The target is a HEAT repeat domain-containing protein from Bacilli.

Target sequence: MYEELDAVLSENSSDDSFYDDGVTYAEELLNDFTDPDWEKIFQNIHSKDDKWKVRLAYCIDDDLGINGLKLLLSMLGETDEVVEYVIDSLRSFNTEEYKEIISSNTQVVEKAQNLLKNASLPVKRVIEEFLLKQ

Starting minibinder: SKAFRKKLRFMLMAIFRLIKKIAKLIAEGAEKHKEEIEELMAELEEGLTGLYNSIMAKIEAGTLFEDLFGEDDDDEQ

Folding the sequences together gives this model.
């Protein structure tokens, strides 16, 4: 599944095309991930470009479970562009267990506060709402 | 719908980031950064076209209001 997901996320397609067509397939692939697939994505994610990581973040919500949460948290060291989208997707992880994992990660709050300094209007909205829940 | 609002949010975040990058490069020196500004302007146009197409598809389906405002003013995700 990882190789097929990598191919979908690496496509030279417009964002409109990806969000309309590619996302459904990518989400199906993620839901079918085996333990080797999770190992491969965690090993390779930092070598991918920002567009790939942003598209991955879009495909992750709380339905994907703990591995989805860990994958989002693993991207907190990426560029500000990537992290803004990571924080948006983290907002879907609202169960008590997930909230505890997120709030215990001190880098999340620090990163979010730093991003606010220069945030555009839509990003500012996302980060402010995220921080209110922490 | 939450899915449609998330799509629009991601597209708007990308569009605003492009606008900010372009404005910064112009302020630093439009002639010095001419090629990069032109590339970002093309990317911005593509992003705006994508946003327009997404909105027009919902208007044609008659679902725009429900997909944008189905939740109220809570600003939910």
């Amino acid at each position: 599944m990882y190789e097929e997901l990598d191919a979908v996320l690496s496509e030279n397609s417009s964002d409109d095309s990806f969000y309309d067509d590619g996302v459904t397939y990518a989400e199906e692939l993620l839901n079918d991930f085996t333990d080797p697939d999770w190992e491969k994505i965690f090993q390779n994610i930092h070598s991918k470009d920002d567009k790939w990581k942003v598209r991955l973040a879009y495909c992750i919500d709380d339905d994907l479970g703990i591995n989805g949460l860990k994958l989002l948290l693993s991207m907190l060291g990426e560029t500000d562009e990537v992290v803004e989208y990571v924080i948006d997707s983290l907002r879907s992880f609202n169960t008590e267990e997930y909230k505890e994992i997120i709030s215990s990660n001190t880098q999340v709050v620090e990163k979010a506060q730093n991003l606010l300094k220069n945030a555009s209007l839509p990003v500012k909205r996302v980060i402010e709402e995220f921080l209110l829940k922490q | 719908s939450k899915a449609f609002r998330k799509k629009l949010r991601f597209m708007l975040m990308a569009i605003f980031r492009l606008i900010k990058k372009i404005a910064k490069l112009i302020a630093e020196g439009a002639e010095k950064h001419k090629e990069e500004i032109e590339e970002l302007m093309a990317e911005l146009e593509e992003g705006l076209t994508g946003l327009y197409n997404s909105i027009m598809a919902k208007i044609e389906a008659g679902t725009l209001f429900e997909d944008l405002f189905g939740e109220d003013d809570d600003d939910e995700q």

Every structure and every change in binding described here is a computational prediction, not a measurement.

What do M13->F and F16->P, both in the binder's first helix, do to the starting design?

Result: Computed binding goes down. Originally, binder M13 rests against target E84, Y85, P122 and V123, and binder F16 against target S120 and P122. The candidate cannot be placed reliably. Proline may disrupt the helix, though the two mutations are not tested separately.

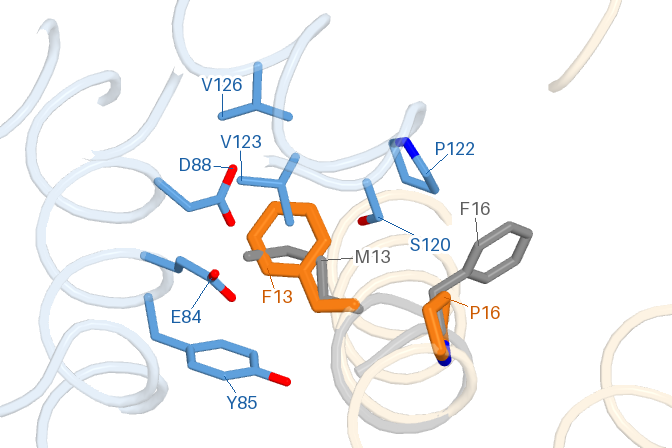
M13->F and F16->P near target Y85, S120 and P122, with old side chains in gray, new ones in orange and target residues in blue. Dashes in these pictures mark polar contacts in a single prediction; the description keeps to bonds found in a majority of the models.

How does the starting design respond to K7->R, in the same helix?

Result: The mutation is predicted to be harmful. Binder K7 forms salt bridges with target D16 and D20, leans on Y19 and hydrogen-bonds through its backbone to Y58. Arginine keeps the charge, and without a trustworthy pose the loss goes unexplained.

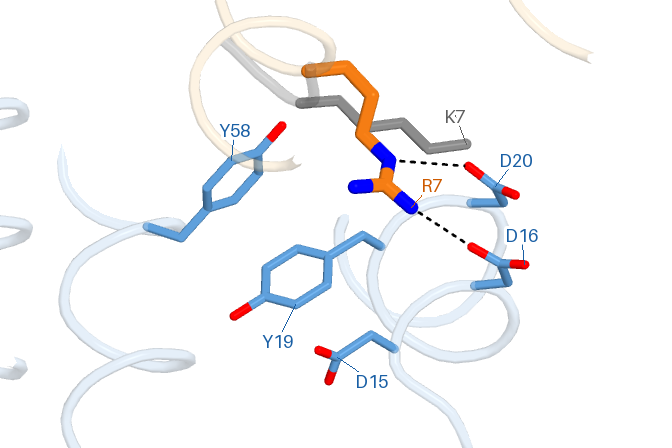
K7->R beside target D16, Y19, D20 and Y58.

What about R9->H with R17->Y, also in helix 1?

Result: Computed binding drops sharply. Binder R9 and R17 form salt bridges with target D88 and E84, respectively. The new contacts are uncertain, but giving up positive charge beside these acidic residues is a plausible cost.

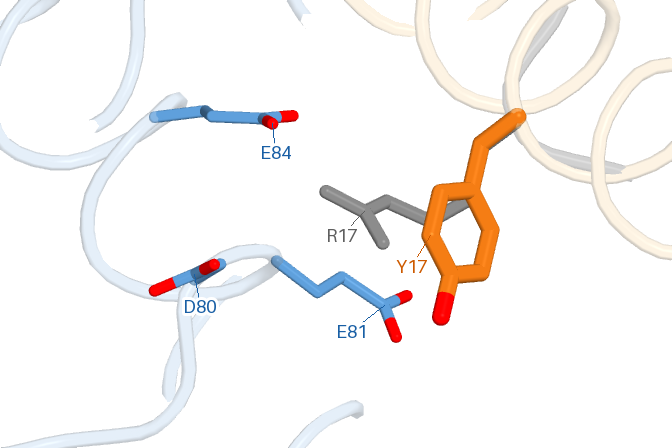
R17->Y, overlaid on the earlier design's pose, near target D80, E81 and E84.

What happens with F10->I alone?

Result: It is expected to hurt, so the starting design remains the current lead. Binder F10 sits among target Y19, V54, Y58, Y85 and D88. No dependable pose emerges for the candidate, but a flat aromatic ring probably fits this tyrosine-lined patch better than a smaller, branched side chain.

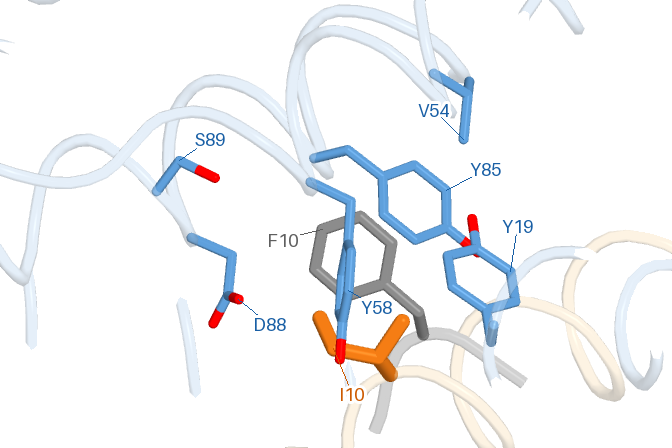
F10->I among target Y19, V54, Y58 and Y85.

How do A3->M, K7->R and M13->F fare together in helix 1?

Result: Computed binding goes up, and this candidate becomes the current lead. Binder F13 keeps methionine's neighbors and also reaches target V126, suggesting that the ring covers more nonpolar surface. Binder R7 bridges to target D16 and D20 and lies against Y19 and Y58. Binder M3, like the alanine before it, only grazes target Y58.

Elsewhere, binder K6 gains a hydrogen bond to the backbone of target I60, while binder F10 loses target Y19, and binder M11 and S54 lose target D16. No single mutation can claim the gain. Since K7->R alone is unfavorable, its effect may depend on its neighbors.

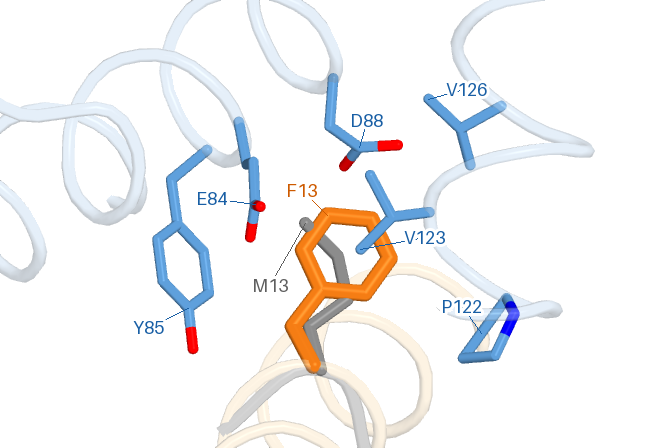
M13->F beside target Y85, P122, V123 and V126.

What do F10->R and F16->P do to this new lead?

Result: The pair is predicted to be very harmful. It removes the binder rings that meet target V54, Y58 and Y85 at one spot and S120 and P122 at another. The geometry is unresolved, so a charge in a largely nonpolar patch and a proline in the helix are both suspects.

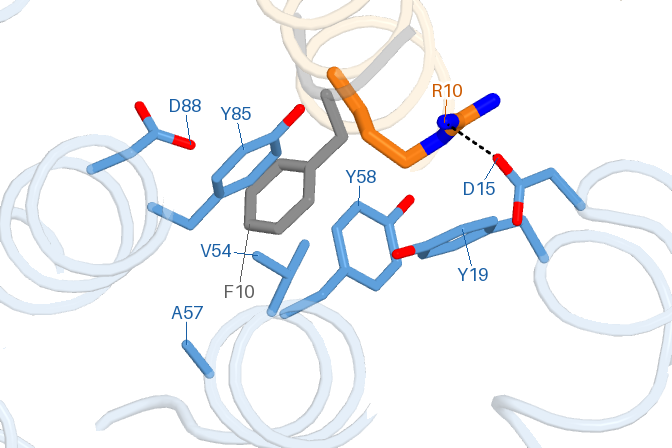
F10->R among target Y19, V54, Y58, Y85 and D88.

How does the current lead take R17->G, in helix 1?

Result: Computed binding falls steeply. Binder R17 touches target E81 and forms a salt bridge with E84. Glycine has no side chain to do either and tends to loosen helices, which may be why this candidate finds no convincing placement.

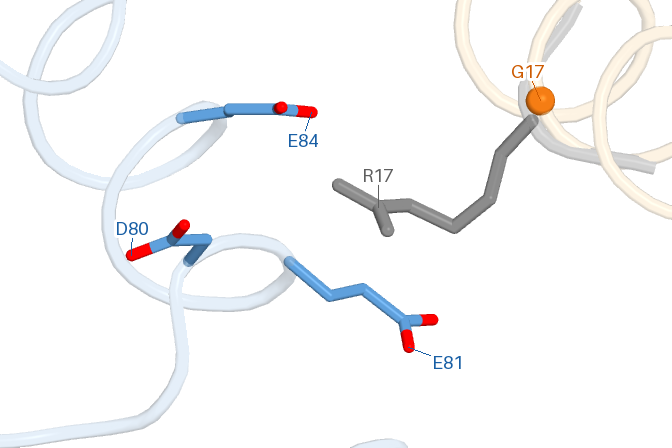
R17->G, overlaid on the earlier design's pose, beside target D80, E81 and E84.

What comes of M11->R in helix 1, combined with D75->E in the binder's tail?

Result: The pair is predicted to be helpful, and both mutations join the current lead. Binder M11 rests on target Y19, whereas R11 forms a salt bridge with target D16. Binder position 75 makes no lasting contact either way, so R11 is the likelier contributor, though it is not tested alone.

The rest of the interface adjusts. Binder F10 regains target Y19, binder F13 meets target D88, and binder K21 pairs with target E81. Binder R7 loses its bridge to target D20, and binder F10 its backbone hydrogen bond to target Y85.

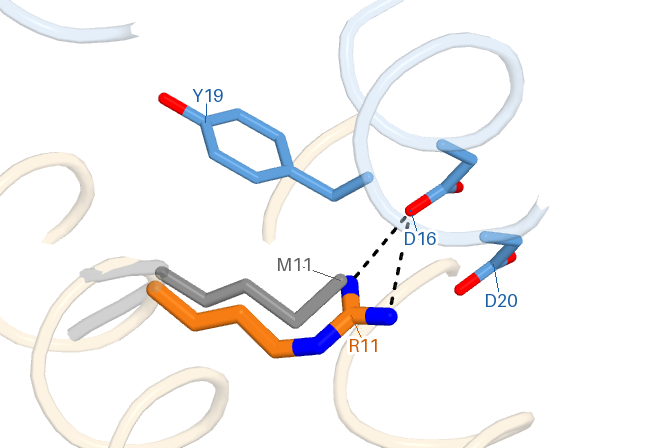
M11->R near target D16, Y19 and D20.

What if R7->K restores the binder's original lysine?

Result: This is expected to hurt badly. Both side chains lie against target Y19 and Y58, but arginine pairs with target D16 and lysine with D20. In this design, arginine's broad, flat tip may be better at reaching that first aspartate while staying against the tyrosines.

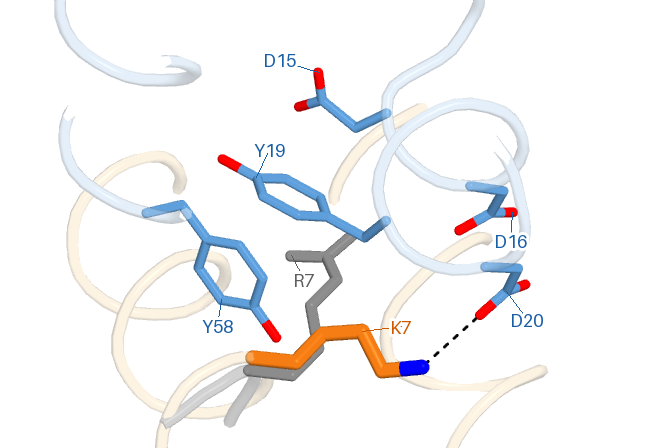
R7->K beside target D16, Y19, D20 and Y58.

And if R7->K comes with M3->A?

Result: Computed binding again lands far below the current lead. Binder M3 now rests against target Y58, and alanine replaces that contact with a backbone hydrogen bond. Binder K7 again trades target D16 for D20. New hydrogen bonds, from K7 to the backbone of target Y19 and from binder F10's backbone to target Y85, apparently do not compensate.

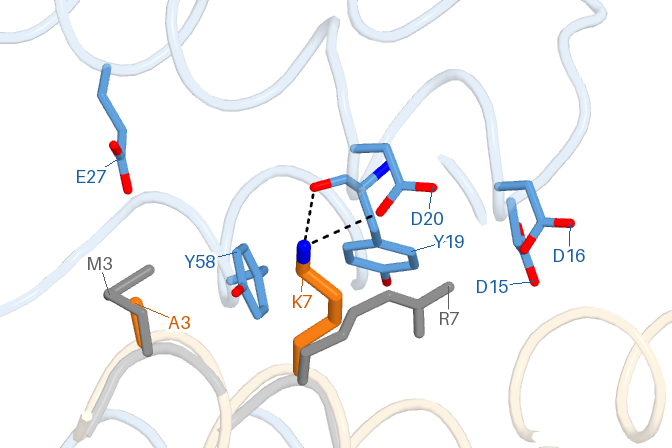
R7->K and M3->A near target D16, Y19, D20 and Y58.

How do the neighboring mutations R9->G and F10->L fare?

Result: They are predicted to be strongly harmful. The binder gives up R9's salt bridge to target D88 and F10's ring among the target tyrosines. Where the candidate would sit is unclear, and either loss could matter, though the outcome fits the earlier cost of F10->I.

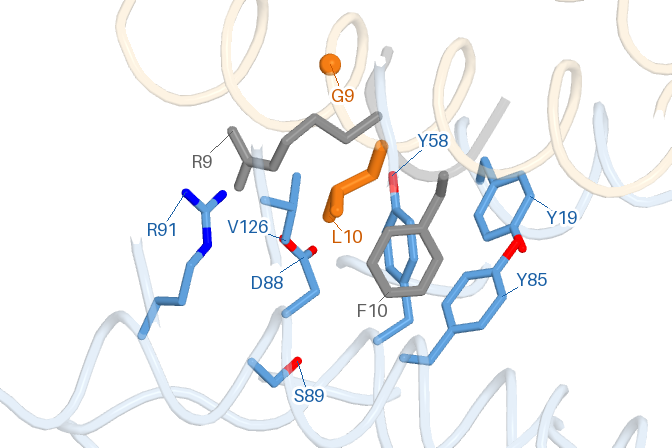
F10->L and R9->G near target Y19, Y58, Y85 and D88.

What does R17->G do when made in the current lead?

Result: It is expected to help, and the candidate takes over as the current lead. Binder G17 makes no stable contact, so arginine's links to target E81 and E84 disappear, as does the bridge from binder K21 to target E81. These losses do not explain the gain.

The same mutation is predicted to be very harmful before M11->R and D75->E are present. Perhaps the added bridge to target D16 makes binder R17 dispensable. Whatever the cause, a mutation's effect can reverse as the design around it changes.

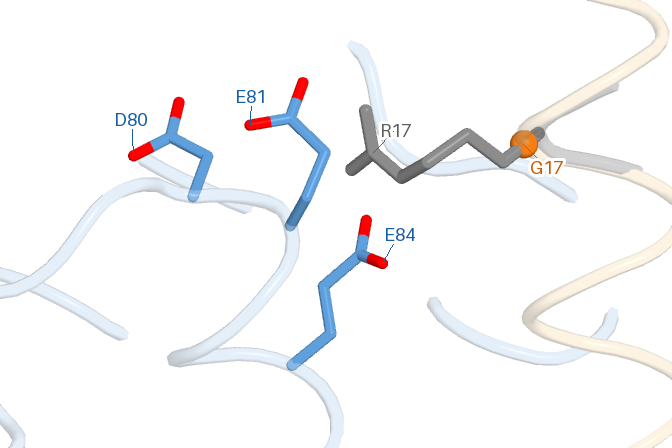
R17->G beside target D80, E81 and E84.

What follows from F13->L with F16->N?

Result: Computed binding goes down a long way. Binder F13 spans target E84, Y85, D88, P122, V123 and V126, while binder F16 covers target S120 and P122. The new pose is uncertain, but a smaller leucine and a polar asparagine probably cover this surface less well.

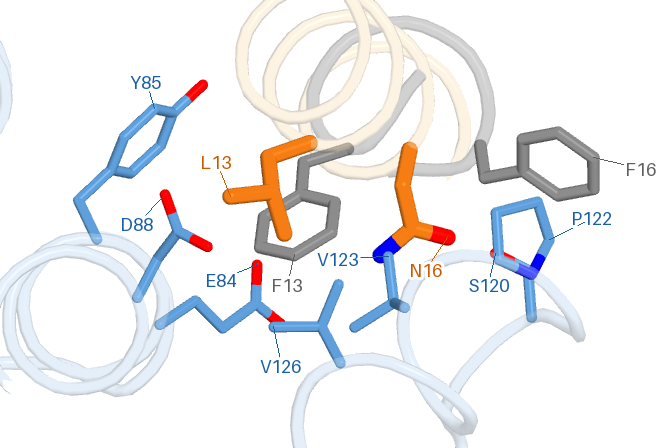
F13->L and F16->N near target Y85, S120, P122 and V126.

What about R7->E together with F16->D?

Result: The combination is expected to hurt severely, and it yields no reliable pose. Glutamate at binder position 7 would face target D16 with a like charge, and aspartate at binder position 16 would replace a ring against target P122. Repulsion and lost packing are both plausible causes.

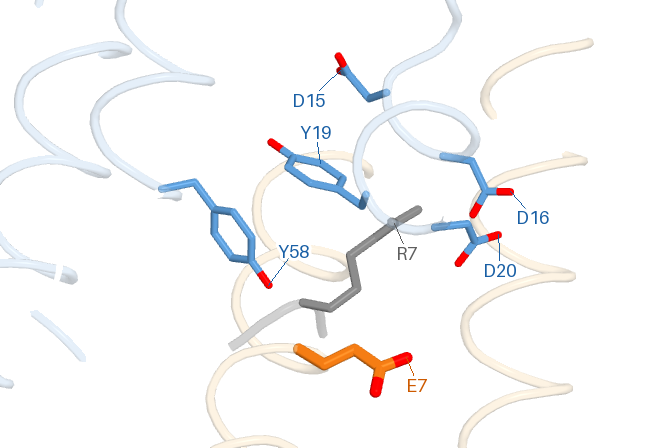
R7->E among target D15, D16, Y19 and D20.

How does R7->K play out now that the binder carries G17?

Result: It is predicted to be harmful. Lysine keeps the contacts with target Y19 and Y58 but once more bridges to D20 instead of D16. Binder K6 picks up a contact with target S89, which seems insufficient to offset the switch.

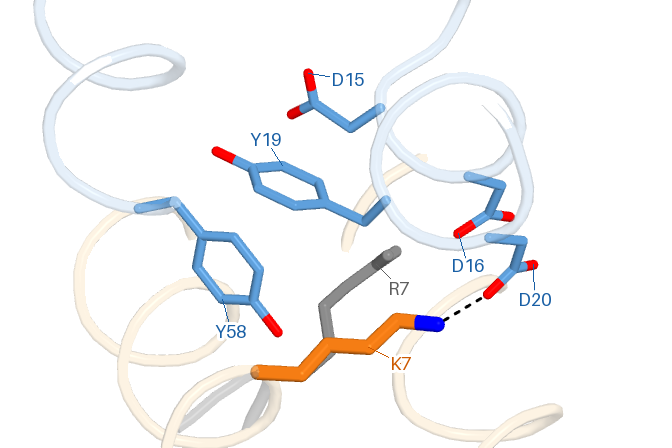
R7->K near target D16, Y19, D20 and Y58.

What happens when R7->K and F13->M are joined by M41->K in helix 2?

Result: Computed binding drops heavily, and the current lead stands. Binder K7 shifts from target D16 to D20, and binder M13 lacks the ring's contacts with target D88 and V126. Binder position 41 has no persistent contact before or after. The two interface mutations are the likelier causes, but their shares are unknown.

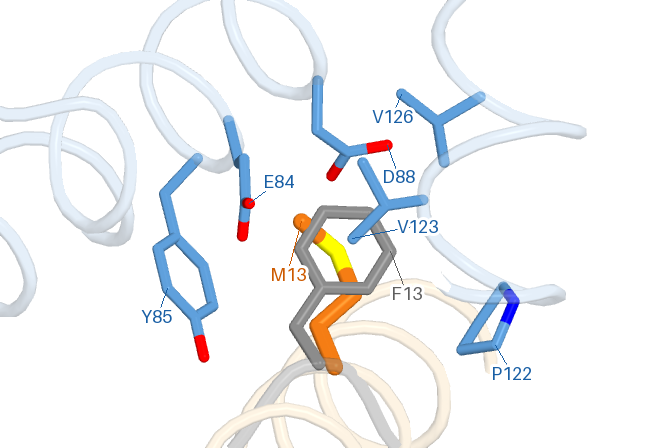
F13->M beside target Y85, D88, P122 and V126.

The best design overall carries A3->M, K7->R, M11->R, M13->F, R17->G and D75->E. Its predicted binding is far better than the starting design's, and its interface is modelled with confidence.

Final sequence: SKMFRKRLRFRLFAIFGLIKKIAKLIAEGAEKHKEEIEELMAELEEGLTGLYNSIMAKIEAGTLFEDLFGEDDDEEQ

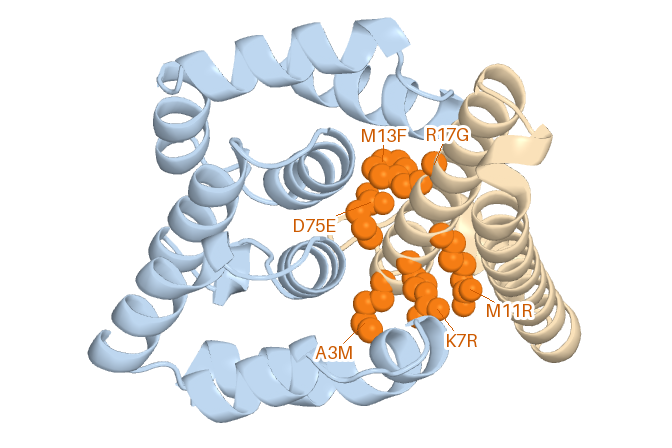
The whole final complex, with the target in pale blue, the binder in pale orange and side chains that differ from the start as orange spheres.

For this target, the predictions favor a binder helix that combines aromatic rings with positive charges. Binder F10 fits among target Y19, V54, Y58 and Y85, binder F13 stretches from target Y85 to P122, V123 and V126, and binder F16 covers target S120 and P122. In the final design, binder R7 and R11 both pair with target D16, and binder R9 with target D88. Binder K6 adds hydrogen bonds to the target backbone at Y58 and I60, and binder K20 at N118.

The predictions disfavor replacing the binder's phenylalanines with smaller, polar or helix-breaking residues, although F13 and F16 are only ever replaced alongside other mutations. At binder position 7, the later designs favor arginine over lysine, and an acidic residue looks a poor match. Binder position 17 depends on context, with glycine favored over arginine only after M11->R and D75->E are in place.